# Fitting a minibinder to a DUF1488 family protein

How do you grip a surface where oily side chains sit among amides and charged lysines? A binder has to cover the nonpolar atoms while compensating any polar group it takes away from water. That is the problem posed by a patch of strands and loops on our target, a DUF1488 family protein from Sulfuricurvum sp.

The target sequence is: MQNRHRLGRKMNIQFNLQGSTPWAVDKGISFIAKVDGNNVTCTVTKEYLTDCDPVNKERSDIDKFNANKYRIQSIAEDKIRNKIFPVIINKSDLK

Our starting binder, 66 residues in three helices, is: SEEELLEFYKEEIRNNINVLIDDWDEEELLEVADALIEVFEDHGASDRQVRRLKRFARRLIRELAQ

Predicted structure:
């Protein structure tokens, strides 16, 4: 690998990008993390959403995501920084 | 279309590899690519698409490692 010394910098990770919204997929909800300029798709499973948002049983998966966005994004960030790819947040990630 | 979906899968592989390229060796990057392709298989990627994606990933990683 020729391309570099490491400068000791941490990854730049951004959520909630302008023009980017979460969307439904078969297994749950997908959303974008922009990691050093790369659009990385992250997915949180339906099982996680059900367990993490038990209070309102009738809330859609997208609404459950939006209600717990900070928590979900924090888990996604941790996975990205620990280089656990693909980024999938499932029931085992619930504390 | 099948071709549009194939290009989407390639872009996903590229985005993930680009995040890891500076810190990971070729074997580790290939493992990530294989995990992504397995996800695509679960979502209906054909055997032909899978073979093309594996070839694409090997070529991409070799190119980026140089």
């Amino acid at each position: 690998m020729q391309n570099r010394h490491r400068l000791g910098r941490k990854m730049n990770i951004q959520f909630n990008l302008q023009g980017s919204t979460p969307w439904a997929v078969d297994k749950g909800i997908s959303f974008i993390a922009k990691v050093d300029g790369n659009n990385v798709t992250c997915t949180v499973t339906k099982e996680y959403l059900t367990d993490c948002d038990p209070v309102n049983k009738e809330r859609s998966d997208i609404d459950k995501f939006n209600a717990n966005k900070y928590r979900i994004q924090s888990i996604a960030e941790d996975k990205i920084r620990n280089k656990i790819f693909p980024v999938i947040i499932n029931k085992s990630d619930l504390k | 279309s099948e071709e549009e979906l194939l290009e989407f899968y390639k872009e996903e592989i590229r985005n993930n590899i680009n995040v890891l390229i500076d810190d990971w060796d070729e074997e580790e990057l290939l493992e990530v690519a294989d995990a992504l392709i397995e996800v695509f298989e679960d979502h209906g990627a054909s055997d032909r698409q899978v073979r093309r994606l594996k070839r694409f990933a090997r070529r991409l990683i070799r190119e980026l490692a140089q």

Every complex here is a computed model, and every outcome is a prediction rather than a measurement.

On the binder's first helix, E12, N15 and N18 hydrogen-bond to target T41, the backbone of N39, and N38, respectively, while binder N16, V19 and L20 gather around target F85. In the following loop, D23 and W24 meet target K83. On the second helix, A35 and L36 rest against target P86, and H43 against target K27. Each round mutates the best design so far.

## Round 1: N18F and D42Q

We begin with N18F and D42Q, which greatly weaken predicted affinity. Phenylalanine cannot make the hydrogen bond that binder N18 offers target N38, and glutamine removes a negative charge near target K27. Either loss could matter, but the variant has no reliable placement on the target to inspect. We keep the starting design.

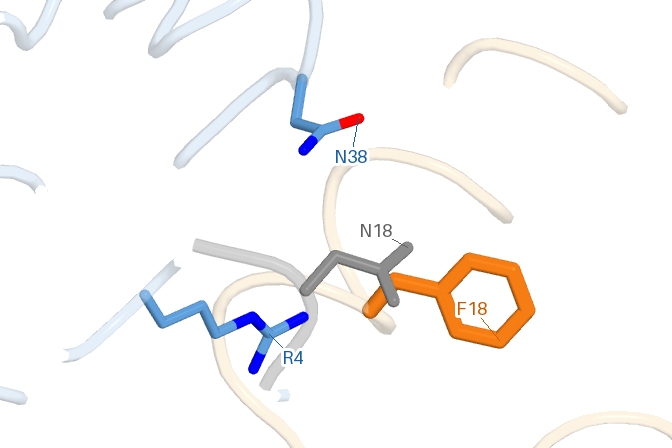
Binder mutation N18F beside target R4 and N38, with the old side chain gray, the new one orange and target residues blue. Here and below, any dashes link polar atoms that lie close in one sampled model; the text counts only contacts that most of the models share.

## Round 2: W24Y, I37V and K54L

Next is the W24Y, I37V and K54L variant, and its predicted binding is on par with the starting design's. Tyrosine still lies against target K83 and adds a hydrogen bond to its backbone, while binder positions 37 and 54 make no lasting target contact. An extra hydrogen bond need not bring a net gain, perhaps because its partners must first give up water. None of these mutations is kept.

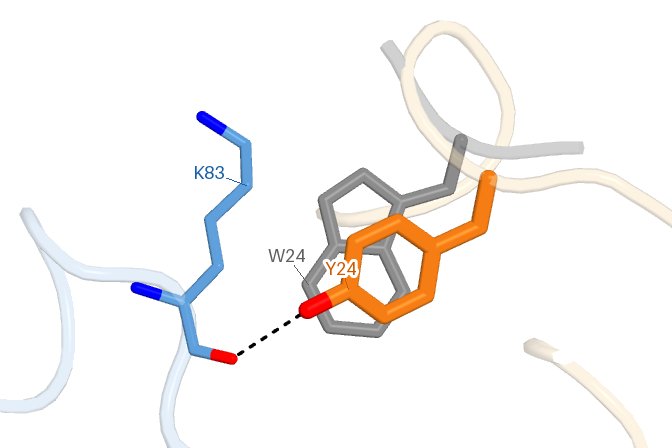
Binder mutation W24Y beside target K83.

## Round 3: E12R, N15I and L20M

After E12R, N15I and L20M, modelled binding deteriorates sharply. We have reversed the charge facing target T41, removed the amide at the backbone of target N39, and put a more flexible chain against target K83 and F85. The resulting complex is too uncertain to separate these effects, and we discard all three.

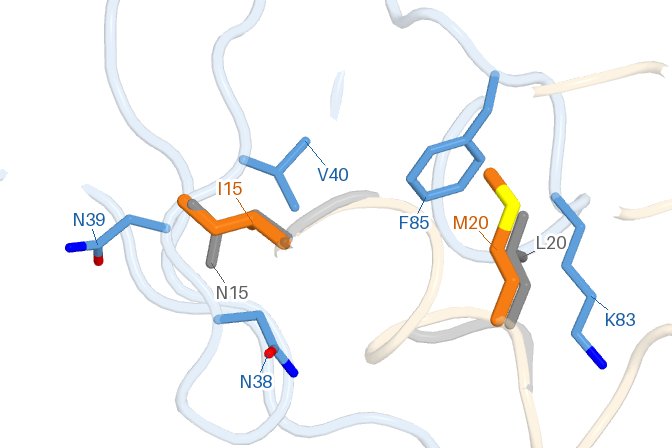
Binder mutations L20M and N15I, laid onto the earlier design's pose, near target N38, N39, V40, K83 and F85.

## Round 4: E12T, D22Y and D23L

The binder with E12T, D22Y and D23L is expected to bind far less tightly than the best design so far. Leucine cannot reproduce the salt bridge from binder D23 to target K83, and threonine may be too short to reach target T41. Tyrosine adds bulk where binder D22 only grazes target N3 and R4. With no dependable arrangement to examine, the cause remains open, and the starting design stands.

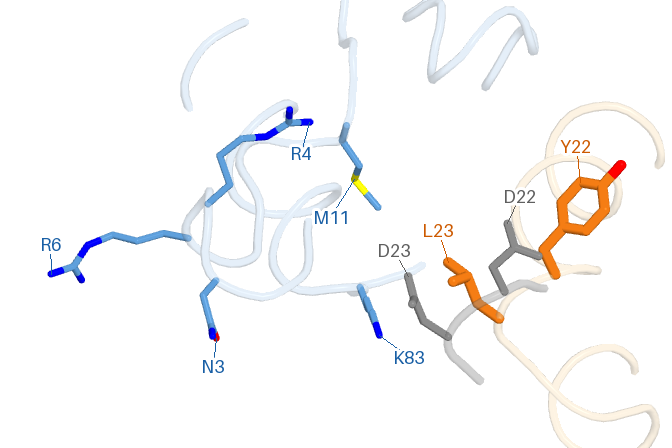
Binder mutations D23L and D22Y with target N3, R4, R6, M11 and K83.

## Round 5: V19W and H43Q

Consider V19W with H43Q. Predicted affinity is much lower. Binder V19 nestles among target V35, N38 and F85, where a tryptophan may simply not fit. But glutamine also replaces the ring lying against target K27, and the model cannot place this variant convincingly, so crowding is only an inference. Both mutations are dropped.

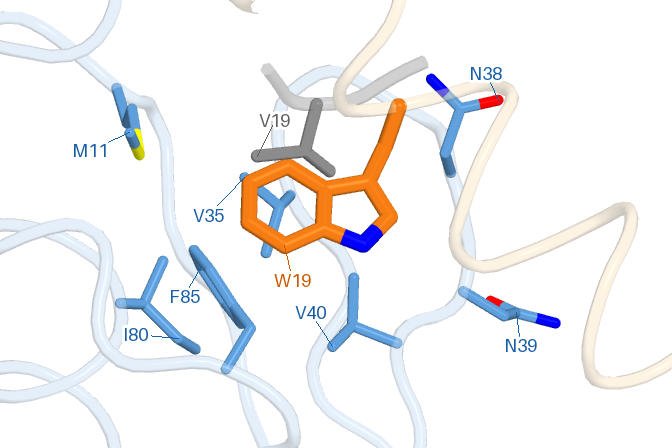
Binder mutation V19W among target residues including V35, N38, V40 and F85.

## Round 6: D23E and W24Y

For D23E with W24Y, the binding prediction is unfavorable. Both original loop residues touch target K83, and the new contacts are uncertain. Since the tyrosine is tolerated in round 2, suspicion falls on glutamate, which keeps the charge but may spoil the salt bridge's geometry with its extra carbon. We keep neither.

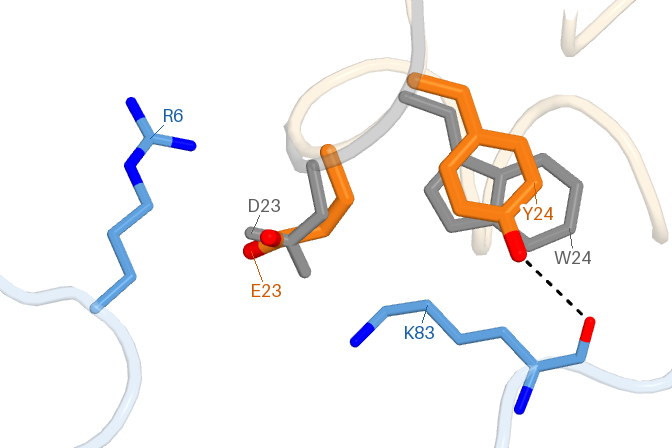
Binder mutations D23E and W24Y with target R6 and K83.

## Round 7: E41K and H43M

Now take E41K and H43M, which improve predicted affinity. On the second helix, position 41 has no persistent target contact before or after. Position 43 trades histidine's contact with target K27 for methionine's light touch on target V25 and D26. These contacts do not explain the gain, but the pair becomes our best design so far.

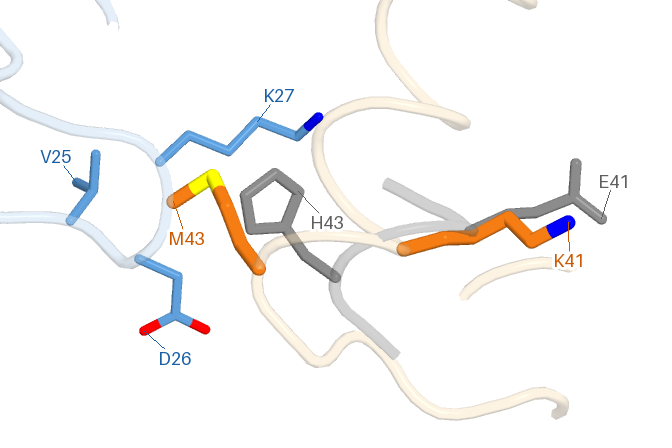
Binder mutations H43M and E41K with target V25, D26 and K27.

## Round 8: N16T and V39R

Here it is the N16T and V39R variant we assess, and its computed binding is weaker. Threonine retains the contact with target F85. Binder V39 only brushes target P86 and I88, whereas arginine hydrogen-bonds to target T43 and the backbone of target T41. Meanwhile, binder D42 loses a salt bridge to target K27. That loss, or the cost of stripping water from arginine, may outweigh the new bonds. We stay with the round 7 design.

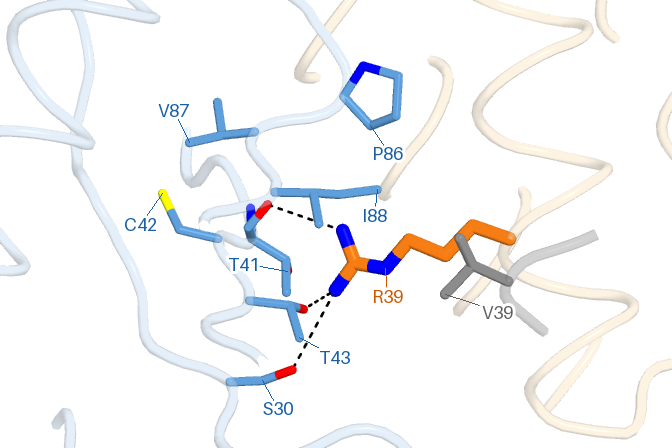
Binder mutation V39R among target residues including T41, T43, P86 and I88.

## Round 9: L20Y, D23E and M43D

With L20Y, D23E and M43D, predicted binding falls steeply. Tyrosine may be too large for leucine's place against target K83 and F85, and the new aspartate could be repelled by nearby target D26. D23E also appears in a second losing combination. No trustworthy complex emerges to settle the matter, and nothing carries forward.

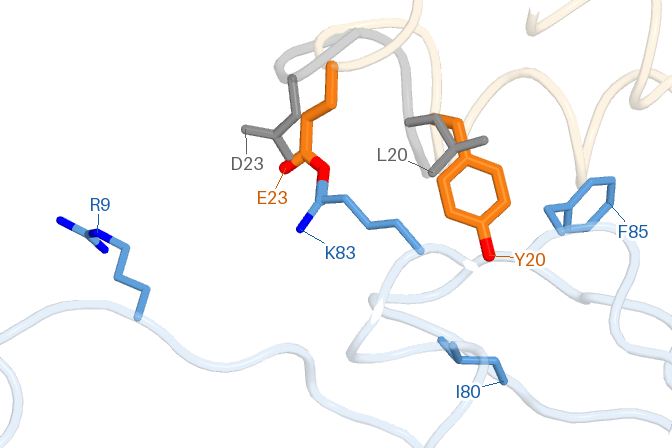
Binder mutations D23E and L20Y with target R9, I80, K83 and F85.

## Round 10: A35G

The binder with A35G alone is expected to hold the target far less tightly. Alanine's methyl group rests on target P86, and without it the model finds no well-defined binding position. Glycine also favors helices less than alanine does, so both packing and helix stability may suffer. Alanine stays.

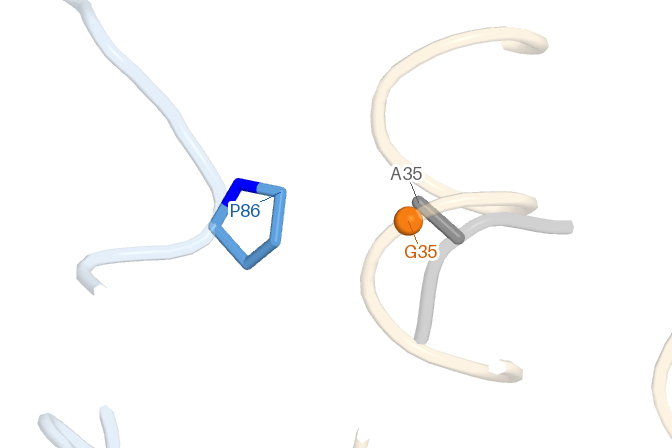
Binder mutation A35G beside target P86.

## Round 11: D22E and V39I

Consider D22E and V39I. Relative to the best design so far, predicted affinity rises. Loop position 22 has no stable target contact in either model. At position 39, isoleucine settles against target P86 and I88, which valine hardly reaches. Better nonpolar packing is the likely explanation, although the two mutations are not tested apart. We carry both forward.

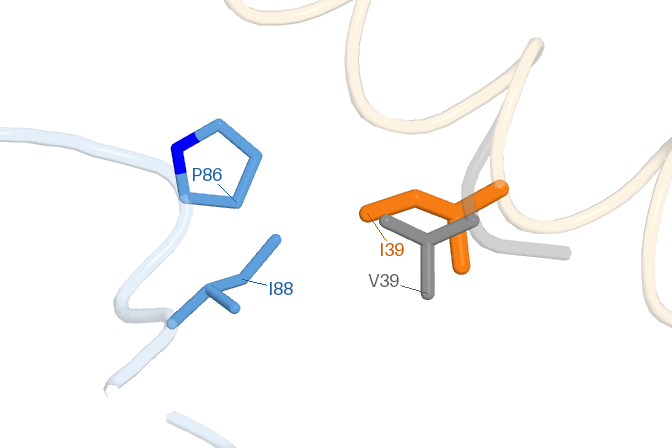
Binder mutation V39I beside target P86 and I88.

## Round 12: A65L

For A65L, the predicted effect on binding is favorable. This position, near the end of the third helix, makes no sustained target contact with either side chain. Leucine might stabilize the binder's own fold, but the interface offers no explanation. We keep it.

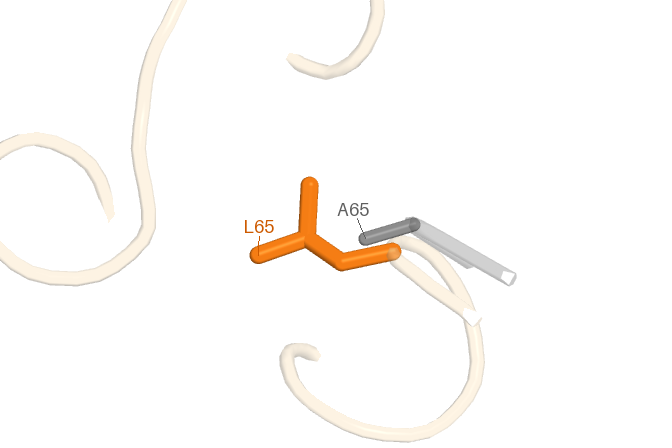
Binder mutation A65L, with no target residue close enough to draw.

## Round 13: L53A and K54R

Turn to L53A and K54R, which together improve computed affinity. One shrinks a nonpolar side chain on the third helix, and the other exchanges one positive group for another. Neither position engages the target steadily before or after, so contacts again leave the result unexplained. Both join the best design so far.

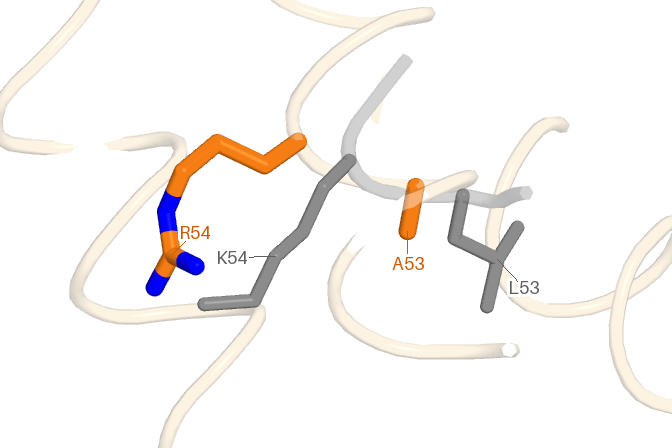
Binder mutations L53A and K54R, with no target residue near enough to show.

## Round 14: A35G

It is A35G that we assess again, now in the updated binder, and its predicted binding is much weaker. This time we can inspect the contacts: glycine scarcely reaches target P86, which alanine sits against. Binder D23 gains contact with target K83, evidently without making up the difference. The methyl group matters in both backgrounds, and we retain it.

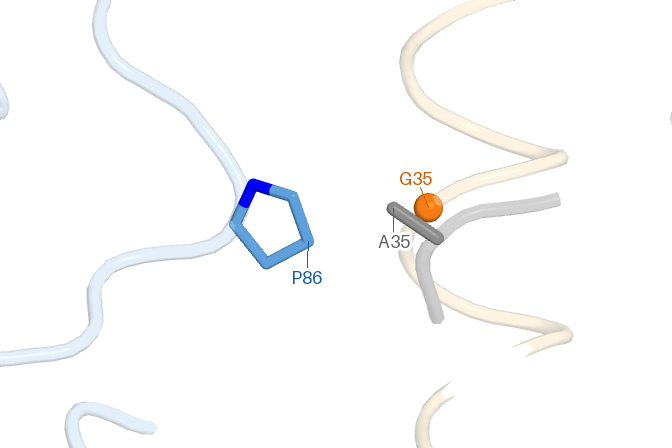
Mutation A35G in the updated binder, beside target P86.

## Round 15: W24F, L36V and Q49V

After W24F, L36V and Q49V, modelled binding improves. The smaller phenylalanine and valine preserve the contacts with target K83 and P86, respectively, while binder position 49 remains off the interface. Binder D23 also comes to rest against target K83. Trimming these side chains may let the loop sit more snugly, though no single mutation can take the credit. All three are kept.

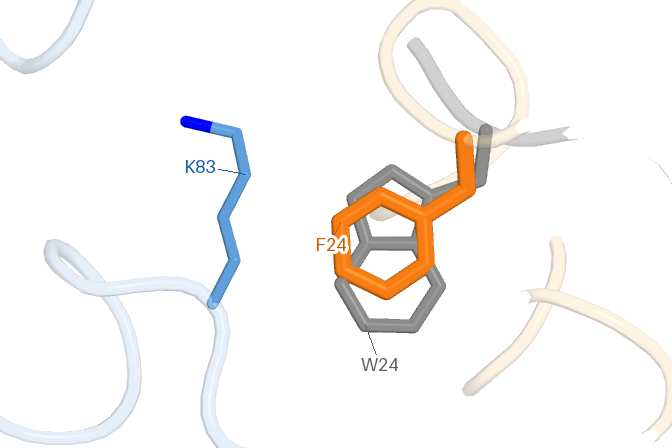
Binder mutation W24F beside target K83.

## Round 16: E12K and L20I

The binder with E12K and L20I is predicted to bind far more weakly than the best design so far. Lysine still hydrogen-bonds to target T41, despite the reversed charge. Isoleucine keeps leucine's contact with target F85 but loses target K83, and the binder shifts. Branching closer to the backbone may be a poor fit here, although the charge change could also contribute. We drop both.

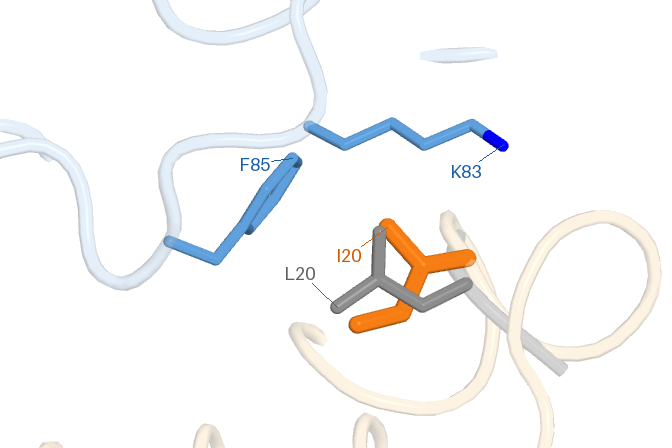
Binder mutation L20I beside target K83 and F85.

## Round 17: E12P and L20V

Consider E12P with L20V. Predicted affinity is greatly lowered. Proline loses the hydrogen bond to target T41 and may distort the first helix, while valine, like isoleucine, touches target F85 without K83.

The binder moves, bringing its N16 and V19 against target V40 and giving N16 a hydrogen bond to the backbone of target T41. In exchange, binder N15 loses its bond to the backbone of target N39, and binder N16 and D23 leave target F85 and K83. The trade appears to be a poor one, and neither mutation is kept.

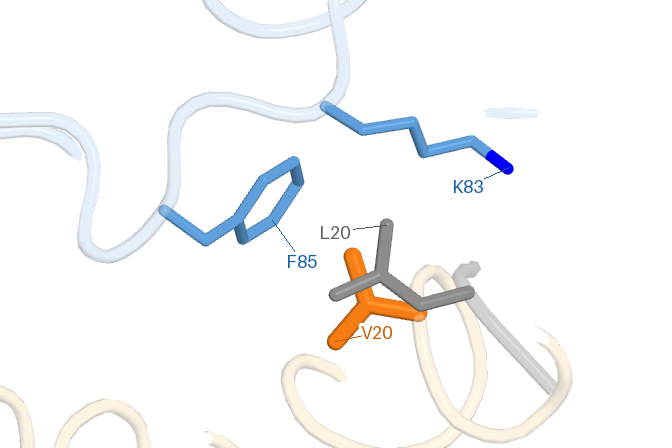
Binder mutation L20V beside target K83 and F85.

## What this target wants

The best design overall comes from round 15, with predicted binding far stronger than at the start. It carries D22E, W24F, L36V, V39I, E41K, H43M, Q49V, L53A, K54R and A65L.

Its sequence is: SEEELLEFYKEEIRNNINVLIEDFDEEELLEVADAVIEIFKDMGASDRVVRRARRFARRLIRELLQ

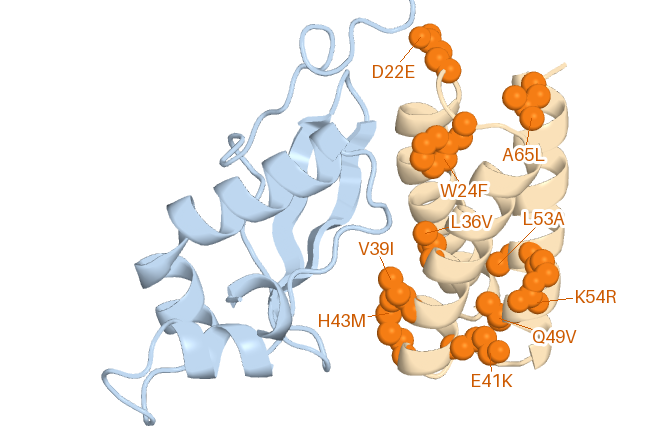
The final complex, with the target pale blue, the binder pale orange and side chains that differ from the start as orange spheres.

The predictions favor closely fitted nonpolar side chains around target F85, P86 and I88. Binder V19, L20 and V32, joined by N16, meet F85. A35 and V36 meet P86, and I39 reaches both P86 and I88. Beside target K83, they favor aspartate at binder position 23 and an aromatic ring at 24.

Around that center, the favored design keeps polar partners: binder E12 for target T41, N15 for the backbone of target N39, N18 for target N38, and D42 for a salt bridge with target K27. Gains on the third helix suggest that residues away from the interface deserve attention too.

The clearest thing to avoid is glycine at binder position 35. With less certainty, because the mutations come in groups, the predictions also disfavor a bulky ring at 19, replacing leucine at 20 or aspartate at 23, arginine at 39, and trading the first helix's polar contacts for oily ones. What they favor is nonpolar packing of just the size the site allows, with the surrounding polar contacts left intact.